# Designing a minibinder against a DinB family protein

Target sequence, a DinB family protein or possibly one domain of it: MTRAEQRLNSNHGRLVRAARAVPERLRNVPMPGWGWTPRDLLAHVAVWQEEALRHLAEPDAPWPARPEVDAWNATALRMLRHLTWDEVLARLEANHAGLRGHLDMDPPRWFGACTYWHYTEHTRALLTFLRAFDQSVTTTVAPIAAQS

Starting minibinder: MYTEEDLKNMTIEQLADLADSTLASLKKASKELGEDNKKLDNAIDSTKDFAESLFAILDGEVTAESVAALIGSKDFANFLAVVQ

All structures here are computed, as is every verdict on whether a change helps, harms or preserves binding; nothing was measured.

## Mutant 1

Q: The binder's loop residue Val62 makes no steady target contact, while its Asp75, in helix 5, forms a salt bridge with target Arg3. What does p.Val62Thr + p.Asp75Glu do?

A: The mutant ranks better and becomes the best design so far. Thr62 still has no steady partner, and Glu75 keeps the bridge. Elsewhere, binder Leu23 now packs against target Glu121, and binder Lys31 pairs with target Asp70. Helix 2 may sit more snugly, but neither substitution can be credited alone.

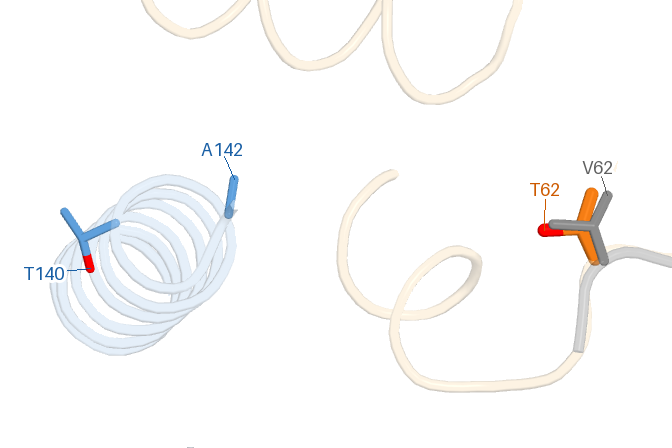
The p.Val62Thr site near target Thr140 and Ala142, with the old side chain gray, the new one orange and target residues blue. In every panel, a dashed line is a polar contact in that particular model; the text follows the consensus of the predictions, so the two can differ.

## Mutant 2

Q: In binder helix 3, Asp45 lies against target Trp117 and pairs with Arg109; binder Glu75 pairs with target Arg3. How does p.Asp45Leu + p.Glu75Gln fare?

A: It underperforms badly in silico, with no reliable binding mode. Both substitutions remove a negative charge facing an arginine, a plausible cause.

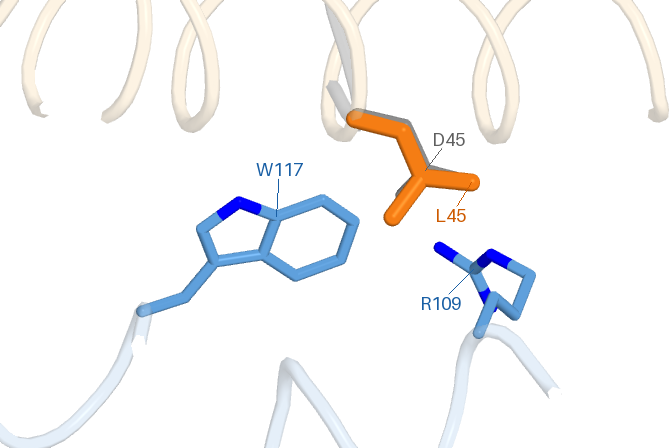
The p.Asp45Leu substitution, overlaid on the earlier pose, with target Arg109 and Trp117.

## Mutant 3

Q: Binder Lys48, in helix 3, rests on target Trp117. What follows from p.Lys48Arg?

A: The predicted effect is positive, and the substitution is carried forward. Arg48 keeps the Trp117 contact, reaches target Ala113 and forms a salt bridge with Glu121. Its longer reach and broad, flat guanidinium group probably outweigh the cost of approaching the target's positive Arg109.

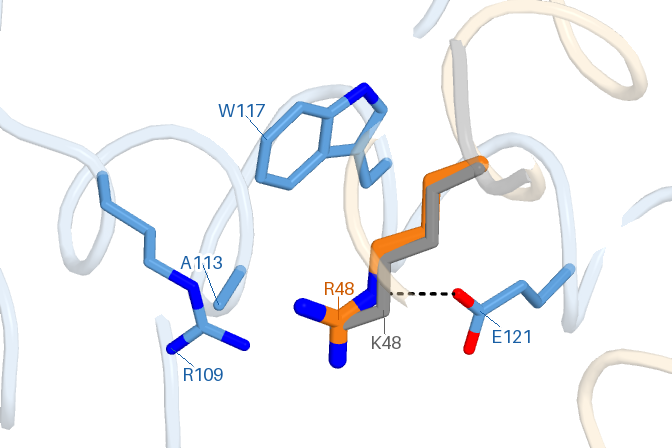
The p.Lys48Arg site with target Arg109, Ala113, Trp117 and Glu121.

## Mutant 4

Q: Binder Asp49, in helix 3, pairs with target Arg7 and both touches and hydrogen-bonds to Trp117. Binder Glu75 bridges to target Arg3. What about p.Asp49Ala + p.Glu75Phe?

A: This mutant ranks far worse, and its placement on the target is uncertain. Neither new side chain can form a salt bridge or a conventional hydrogen bond, which may explain the drop.

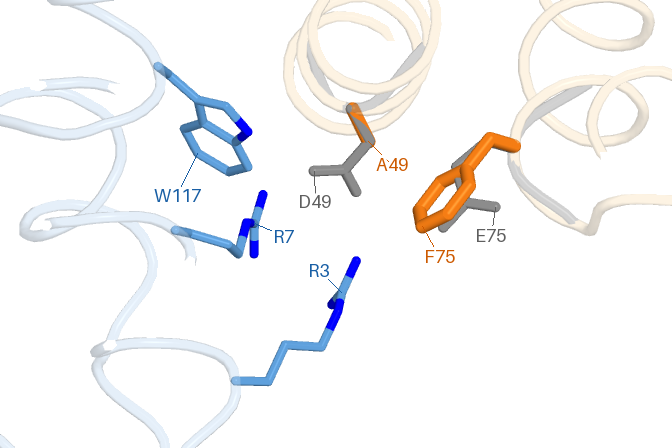
The p.Asp49Ala + p.Glu75Phe substitutions, overlaid on the earlier pose, with target Arg3, Arg7 and Trp117.

## Mutant 5

Q: Binder loop residue Glu35 grazes target Arg66. Binder Glu52, in helix 3, pairs with target Arg7 and lies against Asn11, hydrogen-bonding to it. Where does p.Glu35Asp + p.Glu52Tyr land?

A: It is far inferior by the score, and no dependable complex emerges. The likelier culprit is Tyr52, which puts a bulky, neutral ring where a carboxylate served both partners, though it is not tested alone.

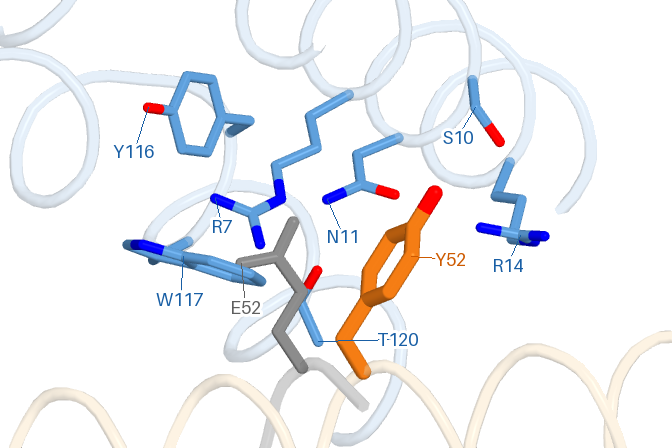
The p.Glu52Tyr site among target residues including Arg7, Asn11, Arg14 and Trp117.

## Mutant 6

Q: In binder helix 2, Leu23 packs against target Glu121 and Lys27 pairs with it. Binder Glu35 skims target Arg66, while Asp41, in helix 3, pairs with that arginine and touches Arg109. What comes of p.Leu23Phe + p.Lys27Glu + p.Glu35Ala + p.Asp41Glu?

A: Binding is predicted to weaken sharply, leaving no trustworthy pose. Glu27 could repel target Glu121 and Phe23 could crowd it, but these effects cannot be separated from the other substitutions.

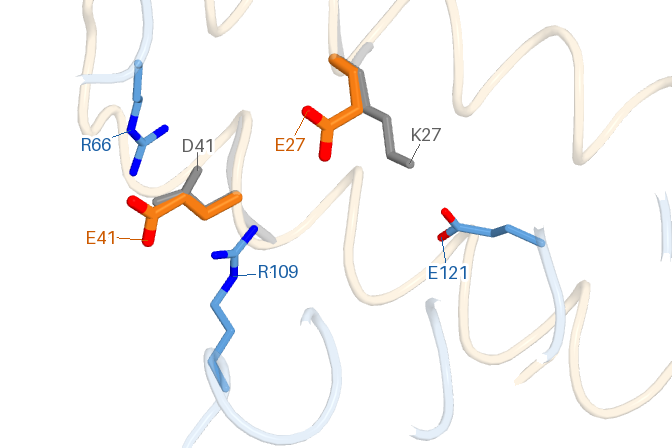
The p.Asp41Glu + p.Lys27Glu substitutions, overlaid on the earlier pose, with target Arg66, Arg109 and Glu121.

## Mutant 7

Q: Binder Asp59, in helix 3, lies against target Arg14 and pairs with both it and Arg17. Binder Glu75 pairs with target Arg3. How does p.Asp59Leu + p.Glu75Ala compare?

A: It ranks worse. Leu59 still touches Arg14, but the salt bridges are gone and Ala75 has no steady partner. Binder Glu52 and Phe55 also lose packing against target Asn11 and Arg14, respectively. New contacts from binder Lys8 and Thr11 to the target's tail apparently cannot compensate.

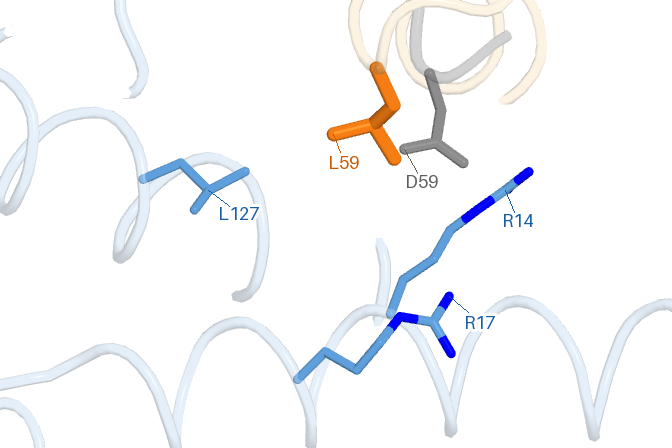
The p.Asp59Leu site with target Arg14, Arg17 and Leu127.

## Mutant 8

Q: Binder Leu23 packs against target Glu121. What is the effect of p.Leu23Val?

A: The predicted effect is strongly negative, and the binder finds no convincing placement. Valine is shorter and less suited to helices, so it may lose the contact or unsettle helix 2. Phenylalanine here also belonged to a poor mutant, suggesting that shape matters beyond hydrophobicity.

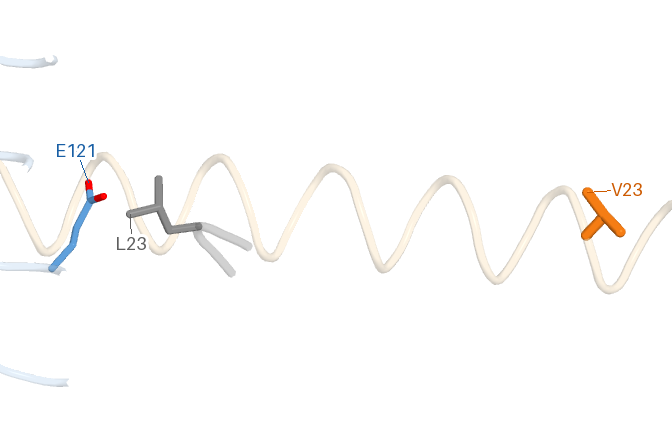
The p.Leu23Val substitution, overlaid on the earlier pose, with target Glu121.

## Mutant 9

Q: Binder Ala16, in helix 2, only brushes target Arg124. Binder Arg48 touches target Ala113 and Trp117, sits near Arg109 and pairs with Glu121. What does p.Ala16Asp + p.Arg48Glu bring?

A: It underperforms by a wide margin in silico. Asp16 gains a bridge to target Arg124, and binder Ala51 a backbone hydrogen bond, but binder Asp17 and Asp20 lose their bridges to that arginine. Glu48 stays on Trp117 but now faces the like charge of Glu121, probably turning attraction into repulsion.

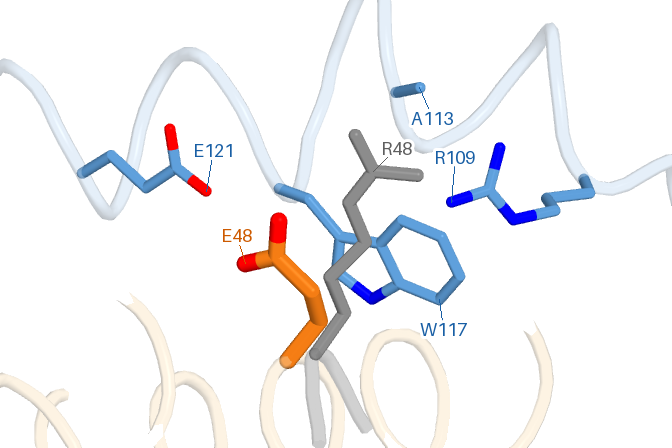
The p.Arg48Glu site with target Arg109, Ala113, Trp117 and Glu121.

## Mutant 10

Q: Binder Asp49 and Glu52 both pair with target Arg7, and hydrogen-bond to Trp117 and Asn11, respectively. What happens with p.Asp49Glu + p.Glu52Gln?

A: The mutant ranks much worse. Glu49 keeps its bridge and packing but loses the hydrogen bond to Trp117. Gln52 keeps its bond to Asn11 and touches Trp117, but no longer pairs with Arg7. Binder Ser30 and Asp41 also let go of target Arg66, and binder Asp45 leaves Trp117. This patch seems sensitive to length, charge or both.

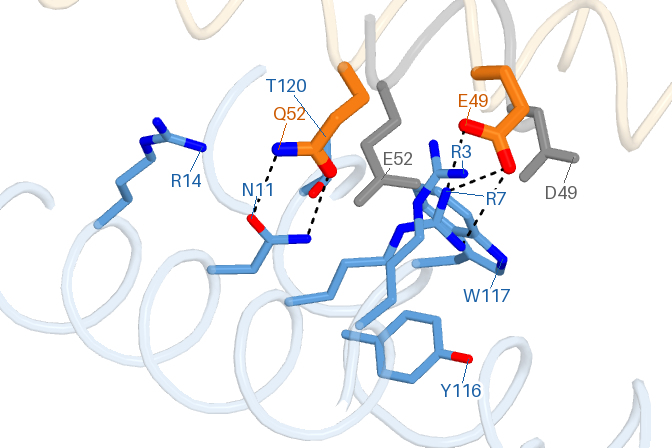
The p.Asp49Glu + p.Glu52Gln sites among target residues including Arg7, Asn11 and Trp117.

## Mutant 11

Q: Binder Lys27 forms a salt bridge with target Glu121. How does p.Lys27Arg perform?

A: It is inferior by the score. Arg27 makes the same bridge, so the contacts do not explain the decline.

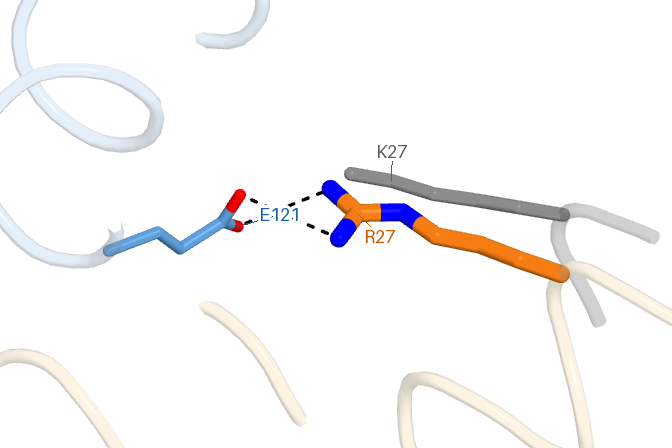
The p.Lys27Arg site with target Glu121.

## Mutant 12

Q: Binder Asp36, in a loop, pairs with target Arg66. What does p.Asp36Pro do?

A: The ranking is essentially unchanged, and the best design so far stands. Pro36 makes only glancing contact with Arg66. The bridge seems dispensable, perhaps because binder Asp41 also engages that arginine.

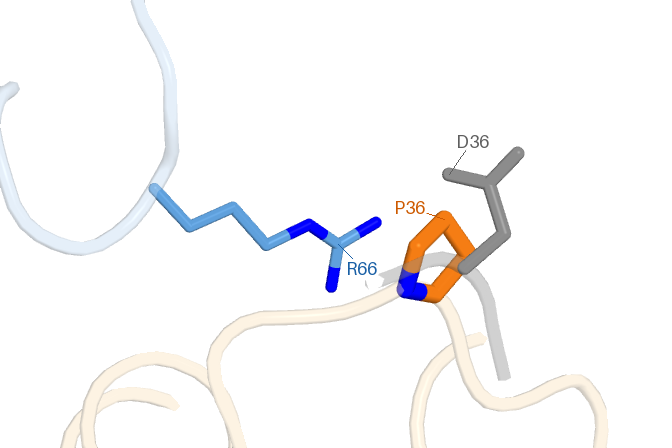
The p.Asp36Pro site with target Arg66.

## Mutant 13

Q: Binder Asp20, in helix 2, pairs with target Arg124, and binder Asp36 with Arg66. Binder Phe55, in helix 3, packs against target Arg14, Thr120, Thr123, Arg124 and Leu127, while Ala68, in helix 4, has no steady partner. What results from p.Asp20Met + p.Asp36Pro + p.Phe55Gln + p.Ala68Glu?

A: It outperforms the best design so far in silico, and all four substitutions are kept. Met20 packs against target Glu121 and Arg124, and Gln55 touches Thr123 and hydrogen-bonds to Arg124. Pro36 grazes Arg66, and Glu68 makes no steady contact.

Binder Glu13 and Asp17 gain contacts with target Arg131, and binder Ala16 settles against Arg124, although binder Glu75 loses its bridge to Arg3. A closer fit around Arg124 may explain the gain, but the credit cannot be divided.

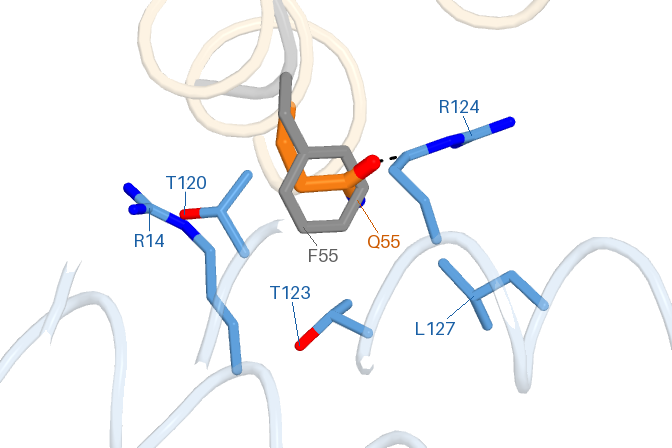
The p.Phe55Gln site with target Arg14, Thr120, Thr123, Arg124 and Leu127.

## Mutant 14

Q: Binder Met20 lies against target Glu121 and Arg124, and binder loop residue Gly34 skims target Pro67. Binder Arg48 and Asp49 touch target Trp117 and pair with Glu121 and Arg7, respectively; Asp49 also hydrogen-bonds to the ring. How does p.Met20Trp + p.Gly34Ala + p.Arg48Gln + p.Asp49Glu rank?

A: It ranks far worse, and the binder shifts position. Trp20 additionally reaches target Thr120, while Ala34 has no steady contact. Gln48 loses the Glu121 bridge, and Glu49 holds Arg7 but leaves Trp117, which binder Glu52 now hydrogen-bonds to. Binder Glu13 and Ala16 lose contacts around target Arg124 and Arg131. These losses probably outweigh new backbone hydrogen bonds to the target's tail.

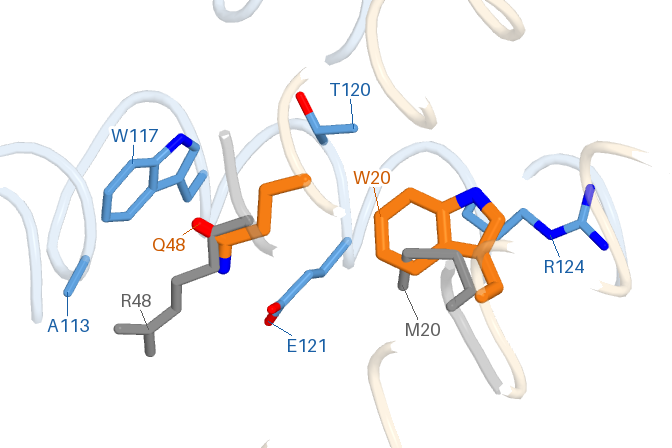
The p.Met20Trp + p.Arg48Gln sites with target Ala113, Trp117, Thr120, Glu121 and Arg124.

## Mutant 15

Q: Binder Lys31, in helix 2, touches and pairs with target Asp70. What follows from p.Lys31His?

A: Predicted binding stays about level, and the substitution is not adopted. His31 has no steady partner, and binder Asp41 loses its bridge to target Arg66. Both bridges may contribute little.

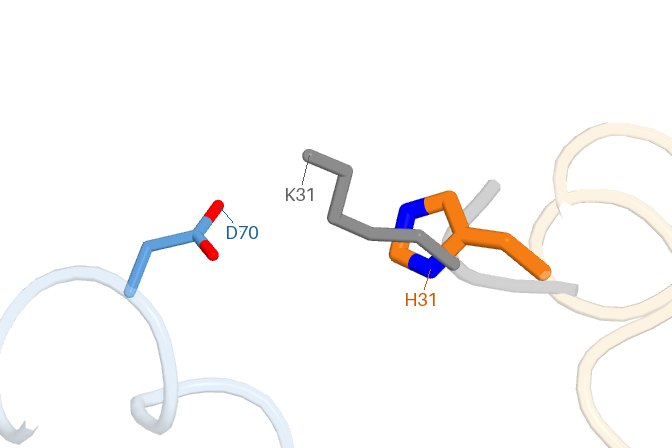
The p.Lys31His site with target Asp70.

## Mutant 16

Q: Binder Asp41 pairs with target Arg66. What is the effect of p.Asp41Lys?

A: Binding is predicted to weaken greatly, with no credible pose. Since mutant 15 tolerates losing this bridge, the likelier problem is the new positive charge near target Arg66 and Arg109.

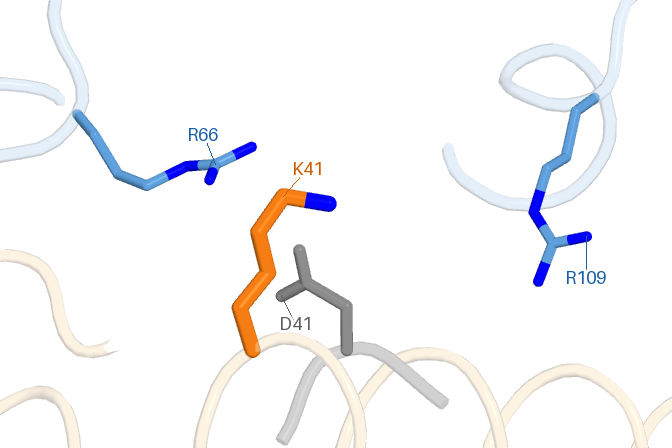
The p.Asp41Lys site with target Arg66 and Arg109.

## What the predictions favor

Mutant 13 is the overall best, ranking far above the start with a confidently predicted interface. It carries p.Asp20Met + p.Asp36Pro + p.Lys48Arg + p.Phe55Gln + p.Val62Thr + p.Ala68Glu + p.Asp75Glu.

Final sequence: MYTEEDLKNMTIEQLADLAMSTLASLKKASKELGEPNKKLDNAIDSTRDFAESLQAILDGETTAESVEALIGSKEFANFLAVVQ

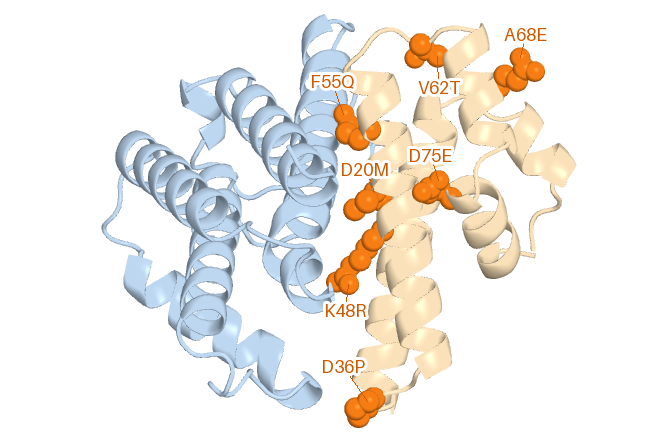
The final complex, with the target pale blue, the binder pale orange and side chains that differ from the start as orange spheres.

The predictions favor acidic side chains along this target's arginine-rich helices. Binder helix 3 sets Asp45 against target Arg109, Asp49 and Glu52 against Arg7, and Asp59 against Arg14 and Arg17. Asp49 and Glu52 also hydrogen-bond to target Trp117 and Asn11. In binder helix 2, Glu13 and Asp17 meet target Arg124 and Arg131.

Target Glu121 calls for positive partners, preferably arginine at binder position 48 and lysine at 27, with Leu23 packed alongside. Around target Arg124, the best design uses flexible, hydrophobic Met20 and hydrogen-bonding Gln55, though neither is tested alone. The salt bridges from binder positions 31, 36 and 75 appear less important.

The clearest things to avoid in the binder are lysine at 41, valine at 23 and, less severely, arginine at 27. Evidence from combined substitutions also argues against neutralizing the helix 3 acids, lengthening Asp49, or placing negative charge opposite target Glu121.